# Mutating a nanobody against the molybdopterin synthase sulfur carrier subunit

The target was the molybdopterin synthase sulfur carrier subunit from Araneoidea: MQEDKVCVKLLFFAKAREVMGKHEMDVLFSPGPYDSKTLRHKVLNSCKDLMPIAESFILALNEEYTDNMTEFSLKDKDEIAVIPPLSGG

The starting nanobody, numbered sequentially along its chain, was: QVQLVESGGGLVQAGGSLRLSCAASGRTFSKYVMGWFRQAPGKEREIVGAIRVSDGTPYYADSVRGRVTISRDYAQNTVYLQMNSLKPEDTAVYYCAALRPFLPDLWPHAEMYSYWGQGTQVTVSS

All structures were computed, and the effect of each mutation was inferred from the predicted interface rather than measured.

## Candidate 1: L106Y

L106Y, in the binder's CDR3 loop, seemed not to matter for predicted binding. Leu106 had only grazed the target's Tyr65, Ile83 and Leu86. The larger tyrosine rested against all three and hydrogen-bonded to Tyr65, but these extra contacts brought no clear benefit, so the starting design remained the baseline.

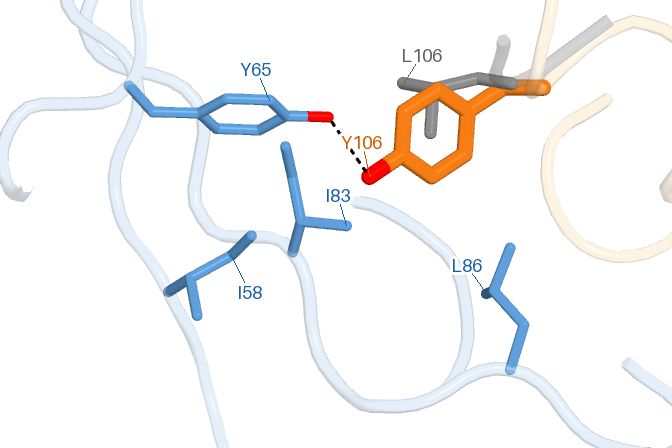
L106Y, with the old side chain in gray, the new one in orange, and target residues including Tyr65, Ile83 and Leu86 in blue. Each close-up shows one of several predicted models, with close polar atoms joined by dashes; the text counts only contacts that most of the models share.

## Candidate 2: R100K and Y115F

The CDR3 mutations R100K and Y115F left modelled binding much as it was. Arg100 had lain against the target's Leu11 and formed salt bridges with Glu24 and Glu79. Lysine, also positive, kept only the Glu79 bridge. Neither ring at position 115 touched the target consistently, and the pair was not adopted.

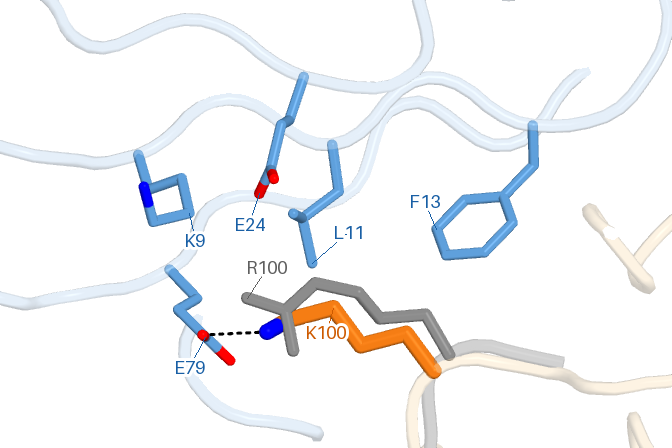
R100K beside the target's Leu11, Glu24 and Glu79.

## Candidate 3: R100H, H109Y and E111Q

With R100H, H109Y and E111Q applied to CDR3, binding was predicted to be maintained. His100 still touched the target's Leu11, with a hydrogen bond to Glu79 replacing the salt bridges. Tyr109 covered target Leu86 as histidine had. Gln111 stayed against target Ala14 but lost glutamate's Leu86 contact and hydrogen bonds to Ser87. The baseline was unchanged.

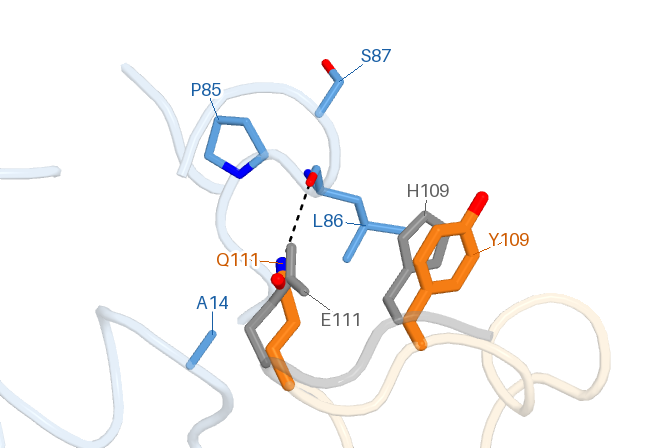
E111Q and H109Y near the target's Ala14, Leu86 and Ser87.

## Candidate 4: L99Q, R100K and L106E

CDR3 was modified through L99Q, R100K and L106E, and predicted affinity fell. Leu99 had brushed the target's Phe13, and Leu106 had sat beside a largely nonpolar patch. With both made polar and Arg100 replaced, the binder could not be placed reliably. Lysine had been tolerated in candidate 2, making the leucine replacements the likelier cause.

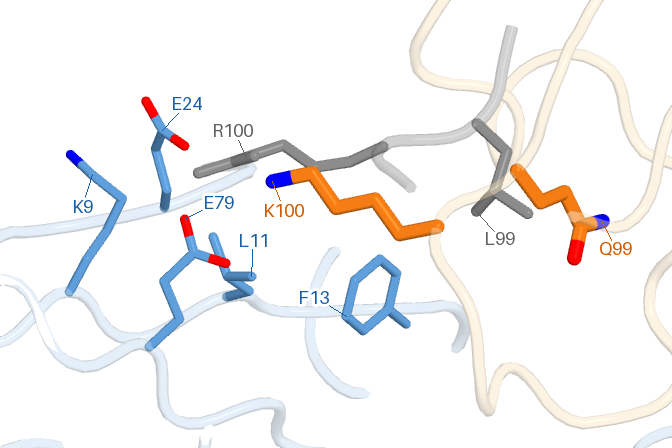
R100K and L99Q with the target's Leu11, Phe13, Glu24 and Glu79.

## Candidate 5: F102N, H109W and Y115L

Together, F102N, H109W and Y115L seemed to hurt predicted binding. In the baseline's CDR3, Phe102 covered the target's Leu11, Ala81 and Ile83, while His109 leaned on Leu86 and Tyr115 had no lasting partner. Small, polar asparagine would be a poor match for that hydrophobic surface, but no dependable complex emerged, and the three effects could not be separated here.

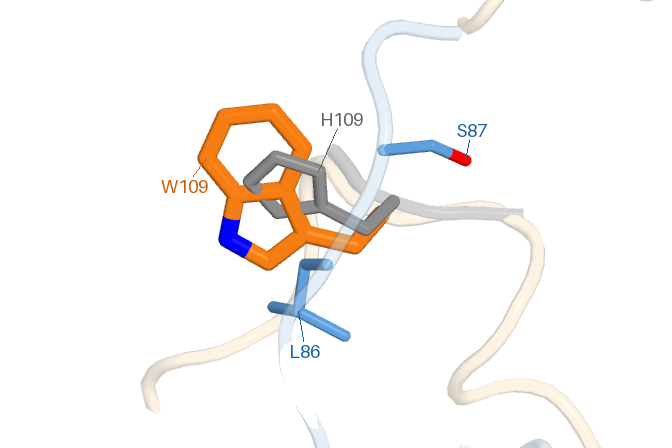
H109W, laid onto the baseline's pose, beside the target's Leu86 and Ser87.

## Candidate 6: L106E

What L106E alone did to computed binding was weaken it. The binder's placement became uncertain. Leucine and tyrosine had both been acceptable beside the target's Tyr65, Ile83 and Leu86, so the likely problem was a negative charge in nonpolar surroundings. This mutation may also have been enough to account for candidate 4.

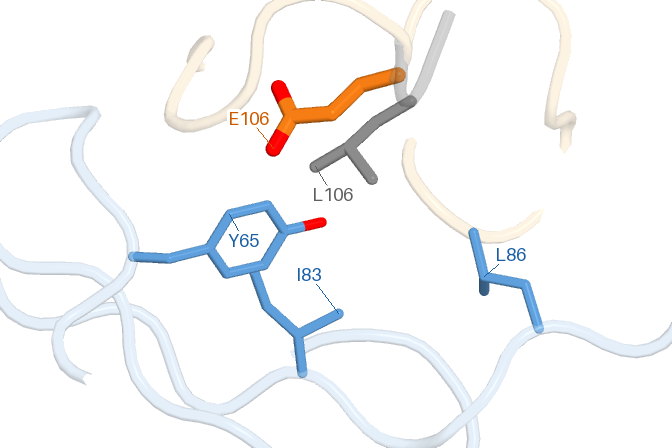
L106E next to the target's Tyr65, Ile83 and Leu86.

## Candidate 7: L99F and D105W

With L99F and D105W in CDR3, expected binding was reduced. Leu99 had lightly touched the target's Phe13, and Asp105 had hydrogen-bonded to its Tyr65. Two bulky rings may have crowded the loop, and tryptophan lacks aspartate's hydrogen-bond acceptors, but the complex was too uncertain to support either explanation.

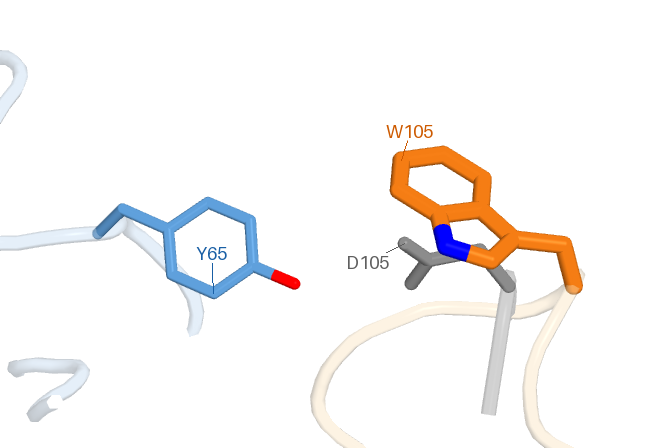
D105W beside the target's Tyr65.

## Candidate 8: R100F, S114F and Y115F

R100F, S114F and Y115F put three phenylalanines into CDR3, and modelled affinity dropped. No convincing binding arrangement was found. Phenylalanine could not replace Arg100's salt bridges to the target's Glu24 and Glu79, and it probably suited the polar Arg17 and His23, which binder Ser114 had skimmed, no better. Neither effect was isolated.

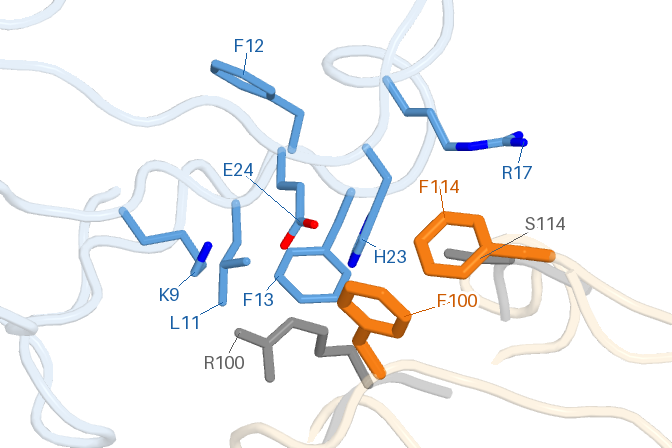
R100F and S114F among target residues including Leu11, Arg17, His23 and Glu24.

## Candidate 9: F102K

F102K appeared to harm binding in the prediction. It replaced the ring lying across the target's Leu11, Ala81 and Ile83 with a flexible, charged chain, and left the binder without a well-defined position. Those strand residues offer nothing to compensate a buried charge, which suggested that they needed a hydrophobic partner.

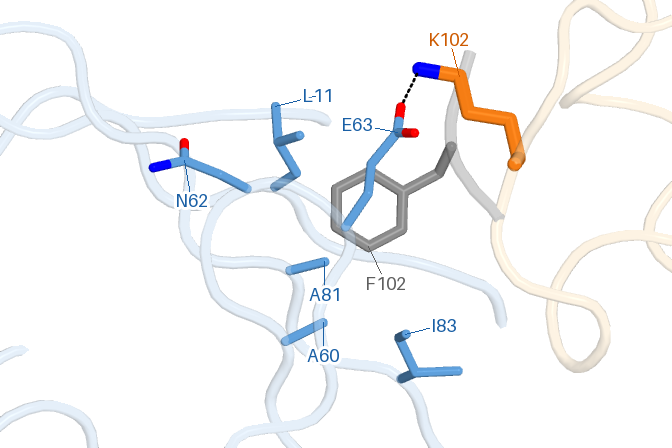
F102K over the target's Leu11, Ala81 and Ile83.

## Candidate 10: H109W

The effect of H109W alone was to weaken predicted binding. Histidine and, in candidate 3, tyrosine had both rested on the target's Leu86, whereas tryptophan gave no trustworthy complex. Its double ring was perhaps too large for this spot, and may have contributed to the result of candidate 5.

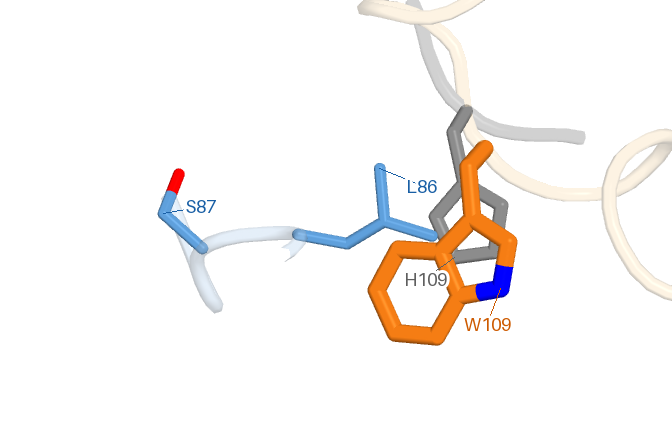
H109W near the target's Leu86 and Ser87.

## Candidate 11: D105E, L106T and S114D

With D105E, L106T and S114D applied, predicted binding was enhanced. Ser114 had hardly reached the target's Arg17 and His23, but Asp114 formed a salt bridge with the former and both touched and hydrogen-bonded to the latter. Glu105 lost aspartate's hydrogen bond to target Tyr65, and Thr106 made only faint contacts. Meanwhile, binder Arg100 traded its Glu79 bridge for hydrogen bonds to the target backbone at Phe12 and His23.

The new charge pair was a plausible source of the gain, though it was never tested alone. All three mutations entered the baseline.

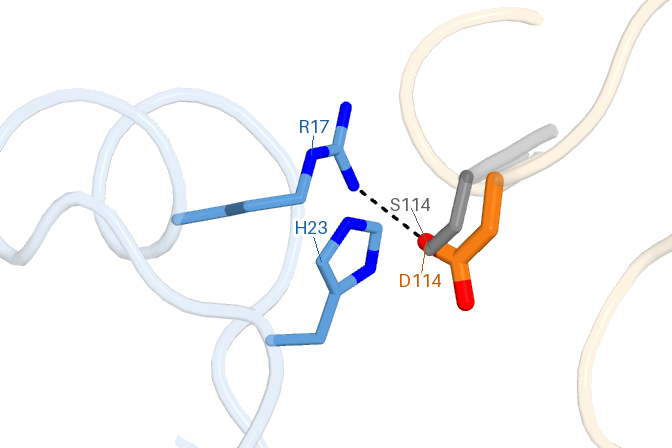
S114D with the target's Arg17 and His23.

## Candidate 12: R100K, Y113I and D114E

The new baseline's CDR3 was altered through R100K, Y113I and D114E, and computed affinity fell sharply. Arg100's bonds to the target backbone and Asp114's hold on target Arg17 and His23 were both at stake, as was Tyr113's slight contact with Arg17. Disturbing these neighbours together may have been too much, but without a reliable complex the cause stayed open.

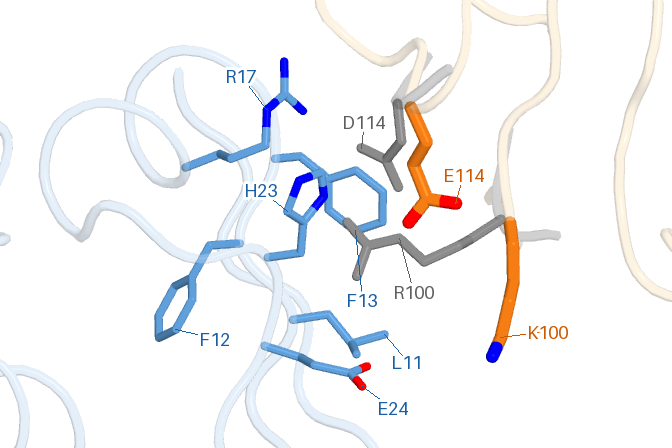
R100K and D114E, laid onto the baseline's pose, near the target's Phe12, Arg17 and His23.

## Candidate 13: P101L

P101L, in CDR3, seemed to help predicted binding. Proline had merely brushed the target's Glu63, whereas leucine settled onto Phe13, Ala81 and Ile83. Its branched side chain presumably suited these hydrophobic strand residues, and removing proline may also have freed the backbone.

Elsewhere, binder Phe102 gained a backbone hydrogen bond to target Glu63, and binder Met112 reached Ile83. Arg100 left the target's Phe12, Phe13 and His23 and regained its Glu79 bridge. P101L was carried forward.

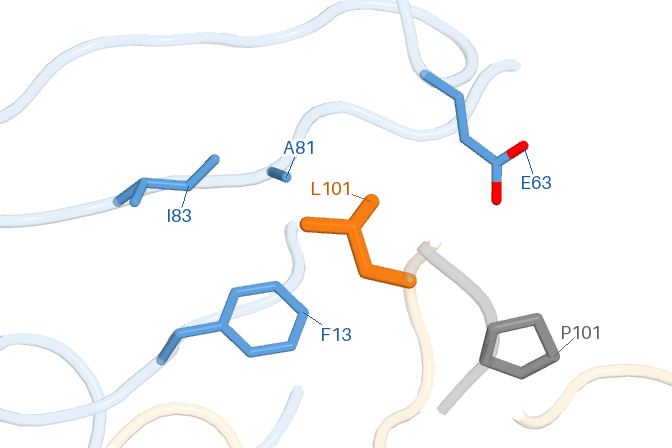
P101L among the target's Phe13, Glu63, Ala81 and Ile83.

## Candidate 14: L101Y

What L101Y did to modelled binding was weaken it greatly. Tyrosine kept contact with the target's Phe13 and Ala81, added Leu11, Ala60 and Glu63, and hydrogen-bonded to the Glu63 backbone. However, both it and binder Met112 lost target Ile83. The larger ring may have disrupted the fit despite touching more residues. Leu101 stayed.

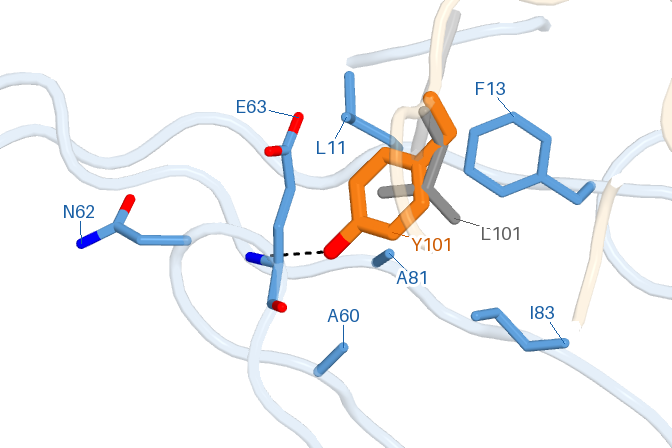
L101Y amid target residues including Phe13, Glu63, Ala81 and Ile83.

## Candidate 15: R100P

With R100P in place, binding was predicted to be reduced. Proline touched the target's Phe13 but gave up arginine's salt bridge to Glu79. Since candidate 11 had improved without that bridge, the cost more likely came from having no polar group here at all, or from stiffening the loop.

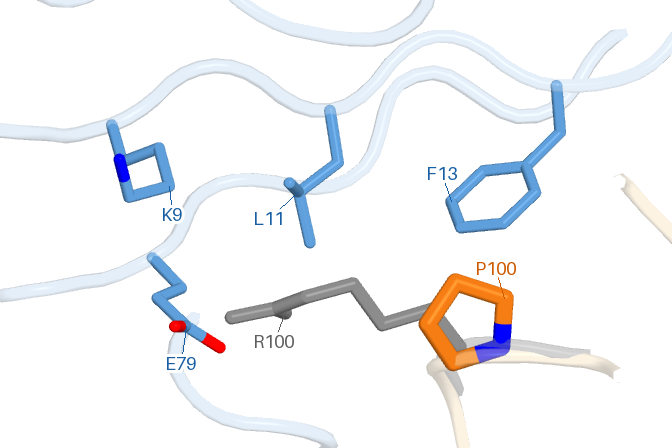
R100P beside the target's Leu11, Phe13 and Glu79.

## Candidate 16: D114E

D114E lengthened an acidic side chain by one carbon, and expected affinity held steady. Glutamate lost the bridge to the target's Arg17 but stayed against His23 and hydrogen-bonded to it. That bridge therefore seemed dispensable in this setting, although contacts also shifted elsewhere in the loop. The baseline kept Asp114.

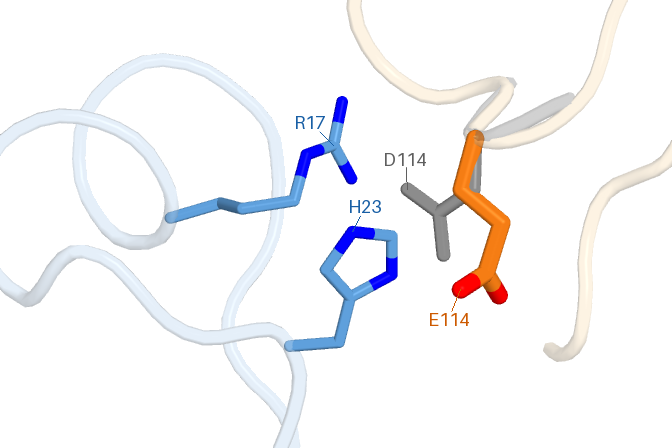
D114E next to the target's Arg17 and His23.

## Candidate 17: E105D and T106L

E105D and T106L, which restored two starting residues, appeared to improve computed binding. Glu105 by now lay against the target's Tyr65 and hydrogen-bonded to it, and aspartate did the same. Leu106 added only a glancing contact with target Ile83, while binder His109 and Glu111 each lost a hydrogen bond to target Ser87. The contacts did not explain the gain. Both reversions joined the baseline.

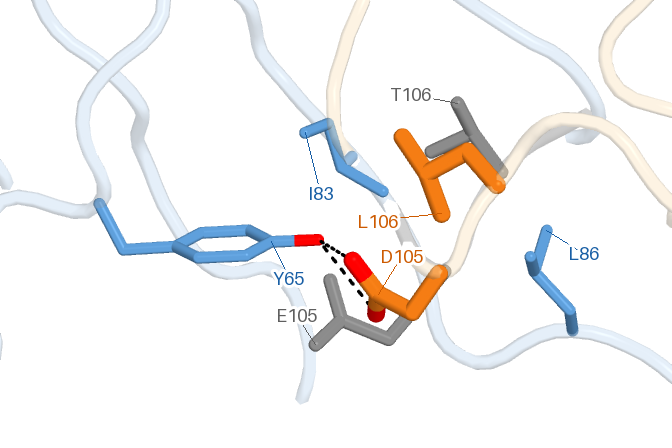
E105D and T106L with the target's Tyr65, Ile83 and Leu86.

## Candidate 18: D55S, L101T and P108R

The net effect of D55S, L101T and P108R was to leave predicted binding about the same. Positions 55 in CDR2 and 108 in CDR3 had no stable target contact before or after. Of leucine's target partners, Thr101 kept only Phe13. Binder Arg100 moved from target Glu79 back to Phe13 and the backbone of Phe12 and His23, possibly compensating for the smaller side chain. None of the three mutations was kept.

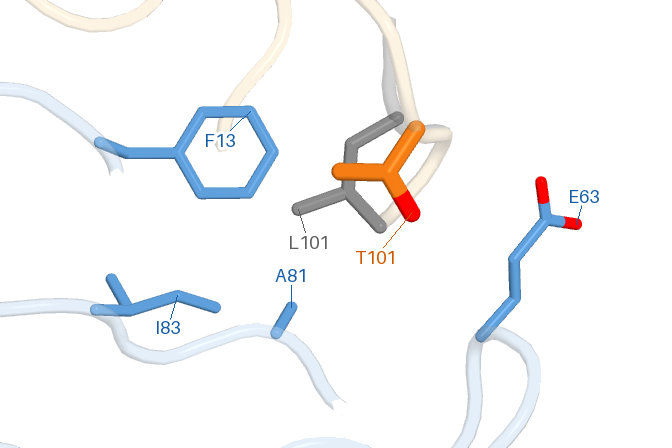
L101T near the target's Phe13, Glu63, Ala81 and Ile83.

## Candidate 19: F102I, L103F and D105R

With F102I, L103F and D105R applied to CDR3, modelled binding was greatly reduced. Ile102 touched the target's Phe13 but lacked the earlier backbone bond to Glu63. Phe103 added target Ala60 to leucine's contacts with Glu63 and Tyr65, and Arg105 lost the hydrogen bond to Tyr65. Binder Leu101 also came away from target Phe13, Ala81 and Ile83, a probably costly shift that could not be traced to one mutation. The baseline stood.

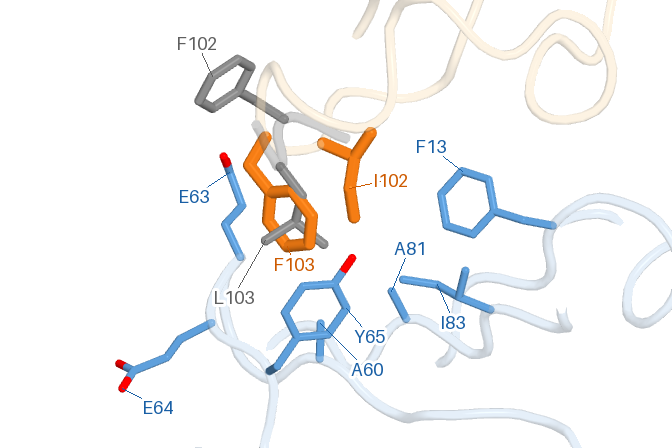
L103F and F102I among target residues including Phe13, Ala60, Glu63 and Tyr65.

## The final design and what the target favors

Candidate 17 was the best overall, with far better predicted binding than the starting nanobody, from which it differed only by P101L and S114D: QVQLVESGGGLVQAGGSLRLSCAASGRTFSKYVMGWFRQAPGKEREIVGAIRVSDGTPYYADSVRGRVTISRDYAQNTVYLQMNSLKPEDTAVYYCAALRLFLPDLWPHAEMYDYWGQGTQVTVSS

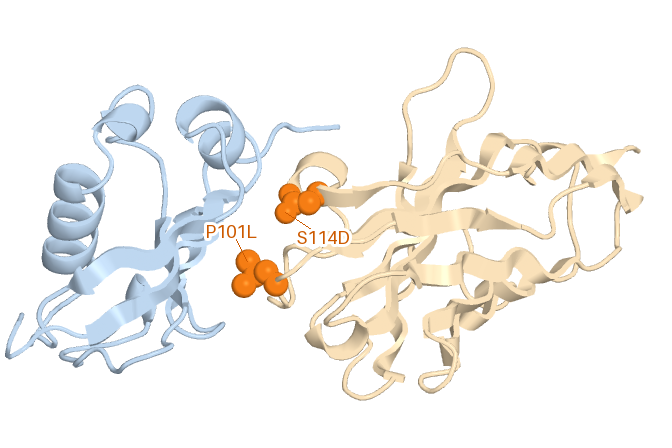
The final complex, with the target in pale blue, the binder in pale orange, and the binder's Leu101 and Asp114 side chains as orange spheres.

The predictions favored a CDR3 that covered the target's Phe13, Ala81, Ile83 and Leu86 with medium-sized hydrophobic side chains, supplied by Leu99, Leu101 and Met112. Of these, Leu101 had the most direct support. Binder Leu103 extended the cover to target Glu63 and Tyr65, and a single ring at position 109 suited Leu86.

Around that patch, they favored complementary polar groups. Binder Arg100 paired with target Glu79, Arg52 in CDR2 with Glu63, Asp105 with Tyr65, and Glu111 with Ser87, while the Phe102 backbone also bonded to Glu63. Either acidic residue served at position 114, facing target Arg17 and His23.

They disfavored proline at binder position 100, tyrosine at 101, lysine at 102, glutamate at 106 and tryptophan at 109. Tryptophan and arginine at 105 were also suspect, although both were tested only alongside other mutations.